The target is a winged helix-turn-helix domain-containing protein from Alicyclobacillus tolerans.

Target sequence: MIESYTLSLGDDCILDVVGETLIKDGISIRLSRIQCRILHYMAEHLGQPVTNEELMQYVWGNESTVTKRELYVYINRIRKRLEQDYRHPQYLFSLRGLGYVLYPRAIKEAH

Starting nanobody (VHH), numbered sequentially: QVQLVESGGGLVQAGGSLRLSCAASGALSRFYSMTWFRQAPGKEREFVAAVTVSTGSTTYLPSVKGRFTISRDNAKNTVYLQMSSLKPEDTAVYYCGGLYKRDSGESPYGVYWGQGTQVTVSS

In silico complex, binder last:
Amino acid sequence: MIESYTLSLGDDCILDVVGETLIKDGISIRLSRIQCRILHYMAEHLGQPVTNEELMQYVWGNESTVTKRELYVYINRIRKRLEQDYRHPQYLFSLRGLGYVLYPRAIKEAH
Amino acid sequence: QVQLVESGGGLVQAGGSLRLSCAASGALSRFYSMTWFRQAPGKEREFVAAVTVSTGSTTYLPSVKGRFTISRDNAKNTVYLQMSSLKPEDTAVYYCGGLYKRDSGESPYGVYWGQGTQVTVSS
């Protein structure tokens, strides 16, 4: 059995990879398996662009028929959970023609 | 606290050039990466270019690769975006962002954003 595995996504924002849960502002938000895998890969590359091809290979493997358009649907679903307004993302940005980048949530100043 | 101030925007004809500056109020070595984003009215903010401060490694949006160059001057704590062969599609507010490591807090990273500078490319 795999123990708990969590990754910080910034201020008051934690991904529980094993629990497939986003903990934001103290509130637990369930993620689908696919949403969690996408967010997990991006969290391992926080602040670094990741390509559509890297994400799709990680999530669905080399022989998948999943398209970039389908990936965009999942990205928007993640944004609805992560962003204040998913139509105006502040953390999960698109790089048209390349992929995506996830920035850490920043709502508090460090001491 | 670090502040980022963009400058160098303006009105330019298609095919023209501009250089944007992003002046940081502290040492660039505090940042892991410096990034330019842009946002046109009614559209998502989109990534344009980034540089990893320690290595100088760069990444560009494919539609601007070969036309835009990101660079830095560590002595002036400034990041630049040299834009050439400008197109009307490049019209947007350009923002500078800095990903930095925190000394403490809940997250190991934070981001500072500038206020933006307007670039308008006329046909």

All structures and binding effects described here were computed, and none was measured in an experiment.

Y32K+G105L ranked better than the starting nanobody and became the template, the design on which further mutations were made. In CDR1, Tyr32 had hydrogen bonded to target Gln48, whereas Lys32 found no lasting partner. Position 105 in CDR3 had none as either glycine or leucine. Nearby, binder Ser107 traded packing against target Gly10 for a hydrogen bond to target Asp11. That rearrangement may have helped, but neither mutation could be credited alone.

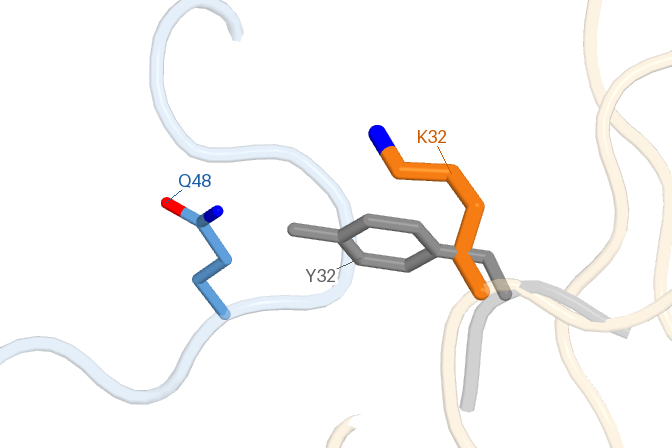
Y32K is shown with target Gln48, with the old side chain in gray, the new one in orange and the target in blue. Each close-up shows one of several predicted models, with close polar atoms joined by dashes; some don't hold up in repeat predictions, and the text doesn't count them.

P108L+Y109N was a poorer predicted binder and was set aside. In CDR3, Pro108 had rested against target Ser8, which Leu108 only grazed. Tyr109 had lain against target Leu46 and Pro104, and the smaller, polar Asn109 kept only the leucine contact. Binder Arg102 and Ser107 also lost their salt bridge and hydrogen bond to target Asp11. Reduced nonpolar packing and the missing polar links could both have contributed.

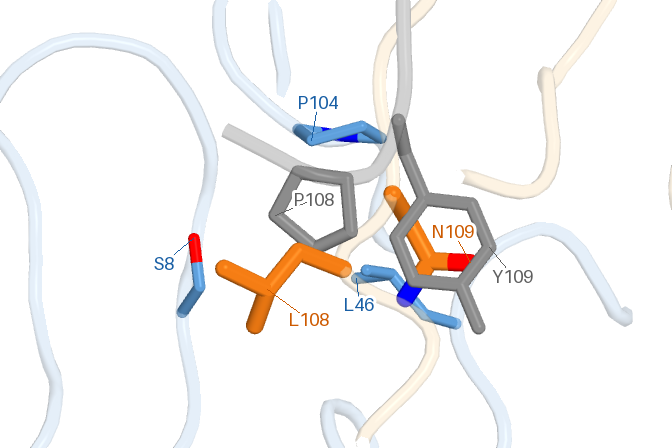
Y109N and P108L are shown with target Ser8, Leu46 and Pro104.

Y100P gave a predicted gain and was carried forward. Neither residue at this CDR3 position held a steady contact with the target, but the binding pose shifted. Binder Lys32 gained a hydrogen bond to the backbone of target Leu46, and Arg102 exchanged its salt bridge with target Asp11 for a hydrogen bond to the backbone of target Ser8. Binder Pro108 moved from target Ser8 to Asp11, which Ser107 released. Proline restricts the backbone, so the benefit probably came through the shape of the loop.

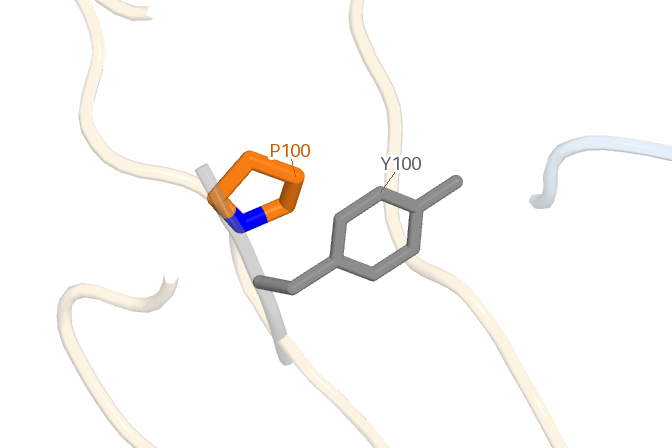
Y100P is shown with no target residue near enough to draw.

G110D ranked far worse, leaving the template unchanged. Gly110 in CDR3 had lightly brushed target Pro104, Arg105 and Ile107. With aspartate there, the nanobody could not be placed reliably on the target. A charged side chain may not have fitted so close to this segment, or the loop may have needed glycine's backbone freedom.

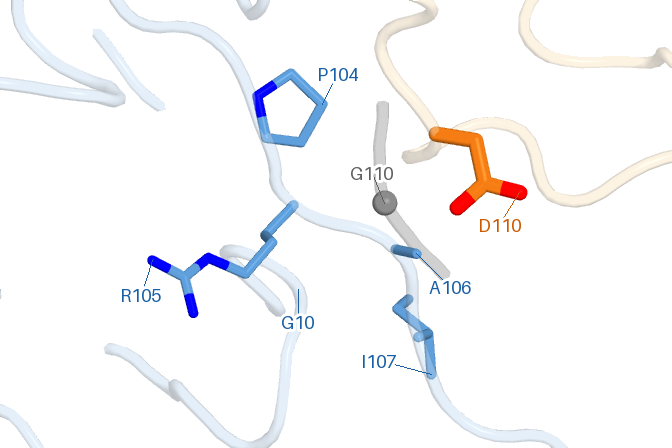
G110D is shown with target Gly10 and Pro104 through Ile107.

K101R+P108S was expected to reduce affinity and was dropped. Neither lysine nor arginine at CDR3 position 101 engaged the target steadily. Binder Pro108 had packed against target Asp11, while Ser108 only skimmed target Asp11 and Ile107. Losing proline's packing or rigidity was one possible cause, but its effect could not be separated from that of K101R.

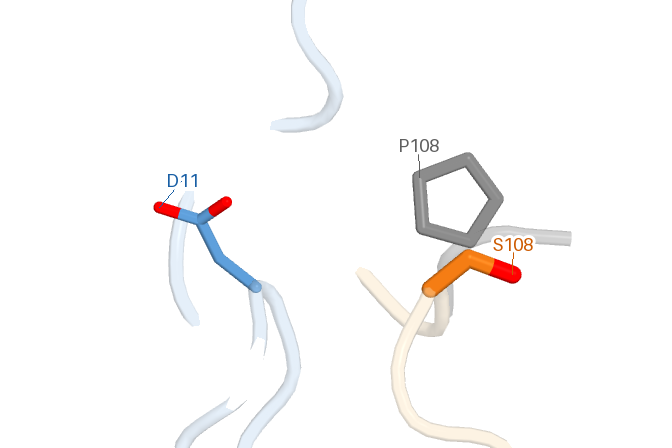
P108S is shown beside target Asp11.

R102W+P108N+V111Q+Y112L, all in CDR3, produced a large predicted loss and was not kept. Arg102 had hydrogen bonded to the backbone of target Ser8 and Ala43, whereas Trp102 had no stable partner. Val111 had packed against target Pro104 and Ala106 while pairing its backbone with target Arg105 and Ile107, and Gln111 merely lay against target Tyr103. Leu112 lost the contact of Tyr112 with target Ile107, although Asn108 touched both that residue and target Asp11. Farther away, binder Thr35 and Leu61 let go of target Tyr103 and Leu95, respectively. The disruption could not be assigned to one mutation.

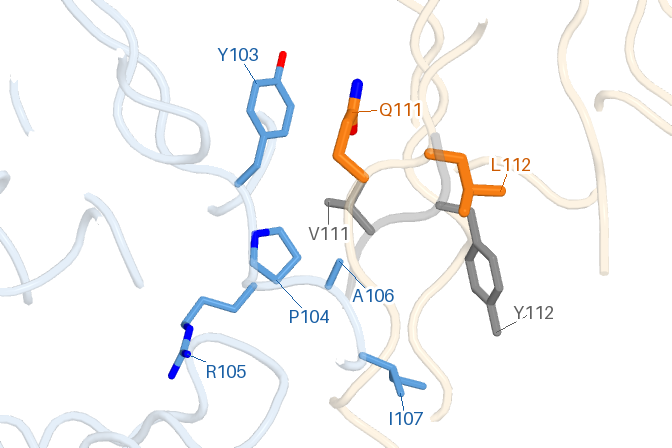
V111Q and Y112L are shown with target Tyr103 through Ile107.

R102K+Y109L+G110L+Y112F was a much poorer predicted binder, so the template stayed. No dependable complex emerged. In the template, Tyr109 had paired its backbone with target Asp11 and packed against target Leu46 and Pro104, while Arg102 reached the target backbone and Tyr112 met target Ile107. Any of these contacts may have suffered, and leucine also added bulk at the closely placed binder Gly110.

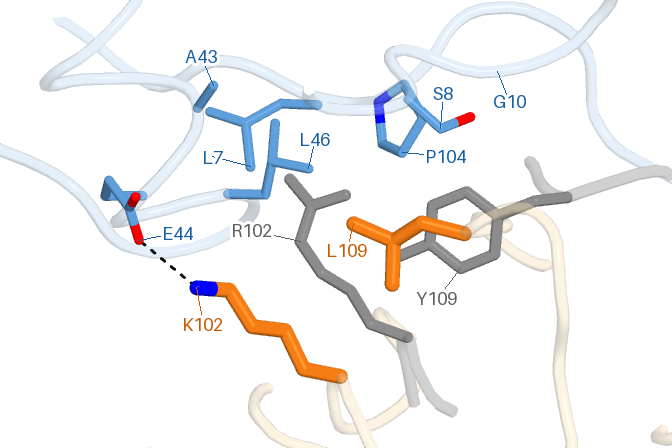
Y109L and R102K are shown with target residues including Ser8, Ala43, Leu46 and Pro104.

Y109H was expected to reduce affinity greatly and was discarded. Its binding mode was too uncertain to interpret, but this single mutation isolated the importance of binder Tyr109. Histidine is aromatic too, yet smaller and more polar, and it probably covered the nonpolar patch of target Leu46 and Pro104 less well.

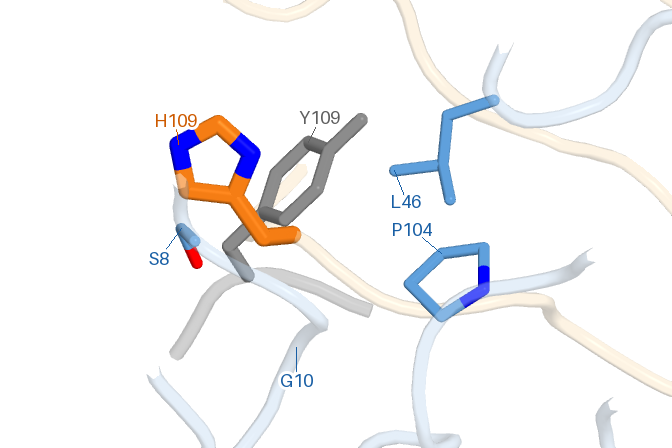
Y109H is shown with target Ser8, Gly10, Leu46 and Pro104.

S33G, in CDR1, ranked far below the template and was not retained. Ser33 had made only glancing contact with target Gly47, yet the glycine variant had no reliable docked position. So light a contact did not explain the result, although added flexibility in CDR1 might have played a part.

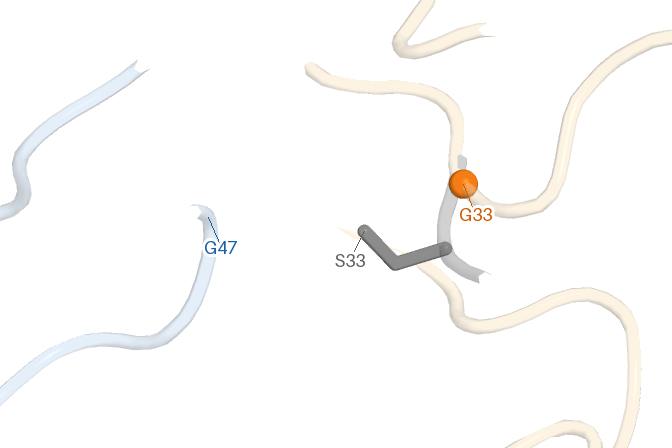
S33G is shown beside target Gly47.

T59L, in CDR2, brought a large predicted loss and was left behind. Thr59 had packed against target Pro49. Leu59 kept that contact and also reached target Leu98, while binder Val111 gained packing against target Tyr103. These contacts did not account for the loss, a reminder that extra nonpolar contact need not improve a design.

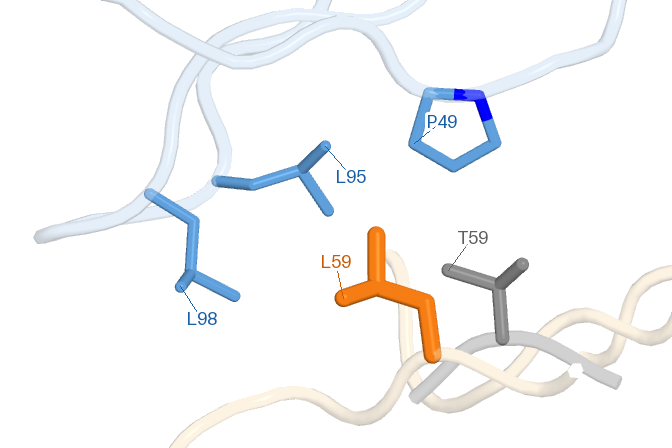
T59L is shown with target Pro49, Leu95 and Leu98.

With R102A, the nanobody became a far poorer predicted binder, and the template kept its arginine. No trustworthy pose was obtained. Alanine has neither the reach nor the side-chain hydrogen bond donors of arginine, so losing the links to the backbone of target Ser8 and Ala43 was a plausible cause.

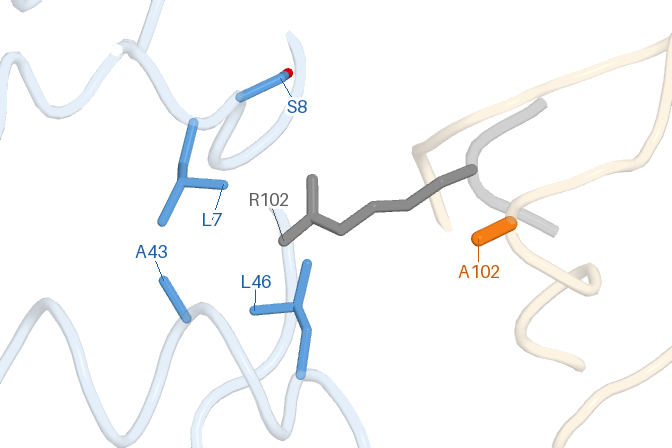
R102A is shown with target Leu7, Ser8, Ala43 and Leu46.

L99G+Y109T+V111T+Y112I ranked far worse and was not adopted. In the template, CDR3 residues Leu99, Tyr109 and Val111 had all gathered around target Pro104, the first two also meeting target Leu46, while Tyr112 lay against target Ile107. The variant could not be positioned with confidence. Making these side chains smaller or more polar probably undermined the nonpolar cluster, though their separate effects were unresolved.

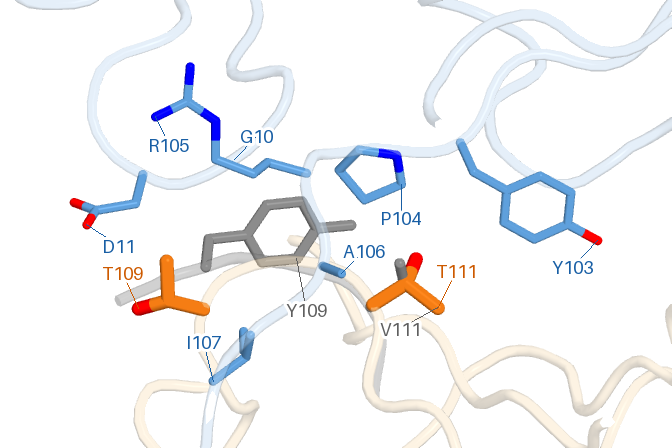
V111T and Y109T are overlaid on the template's pose, with target Gly10, Asp11 and Tyr103 through Ile107.

T35L was expected to reduce affinity sharply, and the template again stood. Thr35 in CDR1 had both hydrogen bonded to and packed against target Tyr103. The leucine variant gave no convincing complex. Leucine lacks a hydroxyl and takes more room, which suggested that this site suited a small polar side chain.

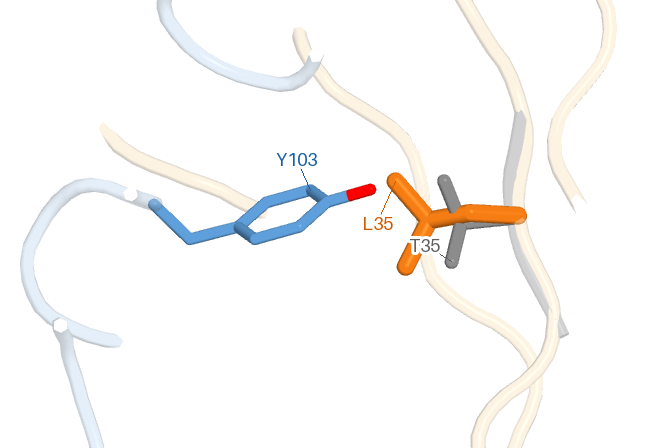
T35L is overlaid on the template's pose beside target Tyr103.

S104P+E106S+S107R+P108S was a better predicted binder and became the new template. CDR3 positions 104 and 106 had no persistent target contact before or after. Arg107 came just within reach of target Asp11, and Ser108 replaced proline's packing there with light touches on target Asp11, Ile107 and Lys108. Binder Val111 gained packing against target Tyr103 and lost it against target Ala106. A more positive loop near the acidic Asp11, or a changed loop shape, may have helped, but the contacts gave no clear answer. P108S had now appeared in both a predicted loss and a predicted gain, so its own effect remained unknown.

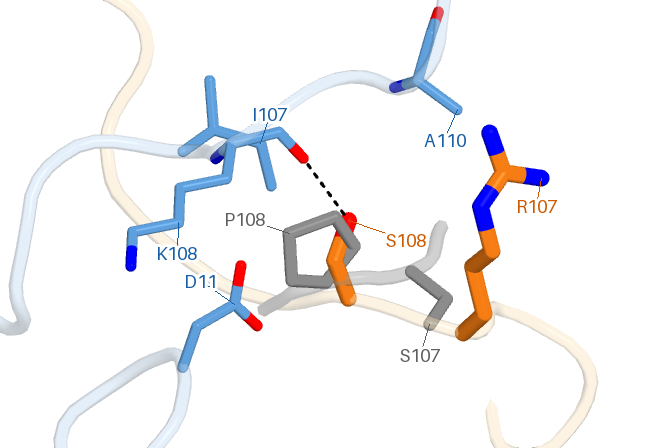
P108S and S107R are shown with target Asp11, Ile107, Lys108 and Ala110.

S108R was expected to enhance affinity and joined the template. Where serine had only brushed the surface, Arg108 formed a salt bridge with target Asp11, packed against target Ile107 and Lys108, and hydrogen bonded to the backbone of that lysine. As the only mutation, it could take the credit. Arginine probably suited the site because its long stem could pack while its charged tip met an acidic partner.

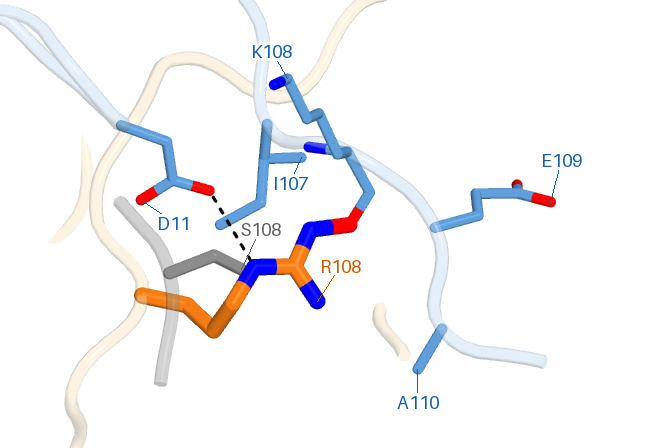
S108R is shown with target Asp11 and Ile107 through Ala110.

D103E+P104Y+L105G+R108P ranked worse and was not carried forward. CDR3 positions 103 to 105 had no steady hold on the target in either design. Pro108 still packed against target Asp11 and Ile107 but lacked arginine's salt bridge and hydrogen bond. Binder Tyr109 also lost a backbone hydrogen bond to target Asp11, and Val111 exchanged packing against target Pro104 for Ala106. Removing Arg108 was a likely contributor, although the other mutations could have altered the loop.

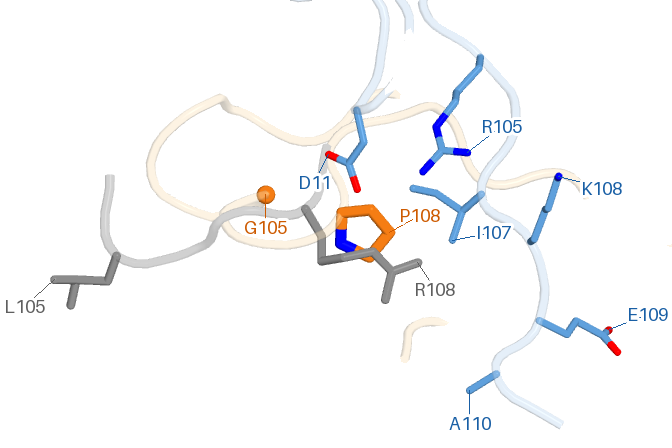
R108P and L105G are shown with target Asp11, Arg105 and Ile107 through Ala110.

The best design overall was the template obtained with S108R, which differed from the start by Y32K+Y100P+S104P+G105L+E106S+S107R+P108R. It ranked far better than the starting nanobody, and its interface was predicted with confidence.

Final sequence: QVQLVESGGGLVQAGGSLRLSCAASGALSRFKSMTWFRQAPGKEREFVAAVTVSTGSTTYLPSVKGRFTISRDNAKNTVYLQMSSLKPEDTAVYYCGGLPKRDPLSRRYGVYWGQGTQVTVSS

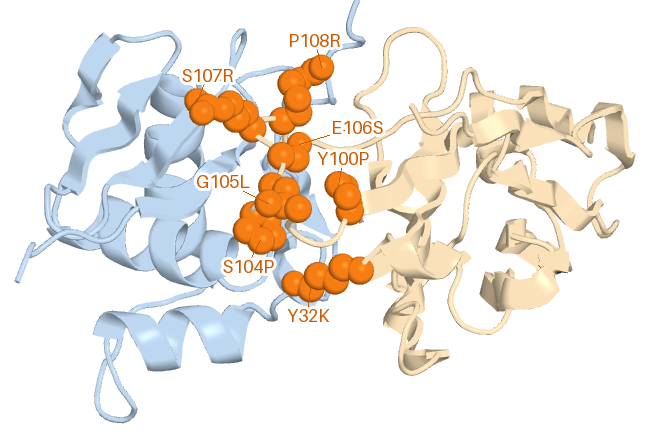
The whole final complex is shown with the target in pale blue, the binder in pale orange and the side chains that differ from the start as orange spheres.

Against this target, the predictions favored a CDR3 that combined nonpolar packing with backbone pairing. Aliphatic Leu99 and aromatic Tyr109 covered target Leu46 and Pro104, Val111 lay against target Tyr103 and Pro104, and Tyr112 met target Ile107. The backbone of Tyr109 paired with target Asp11, and that of Val111 with target Arg105 and Ile107. Arginine was favored at binder position 102, reaching the backbone of target Ser8, and at 108, bridging to target Asp11. Proline was favored at 100, probably for loop shape.

Outside CDR3, the predictions preferred threonine to leucine at binder positions 35 and 59, against target Tyr103 and Pro49. Framework residues Phe37, Phe47, Leu61, Pro62 and Trp113 supplied further nonpolar packing, including against target Phe93, Leu95, Leu98 and Ala106, although none was varied. The changes to avoid in the binder, as predicted, were leucine at 35 or 59, glycine at 33, trimming Arg102 to alanine, a smaller side chain in place of Tyr109, and a charged or bulky one in place of Gly110.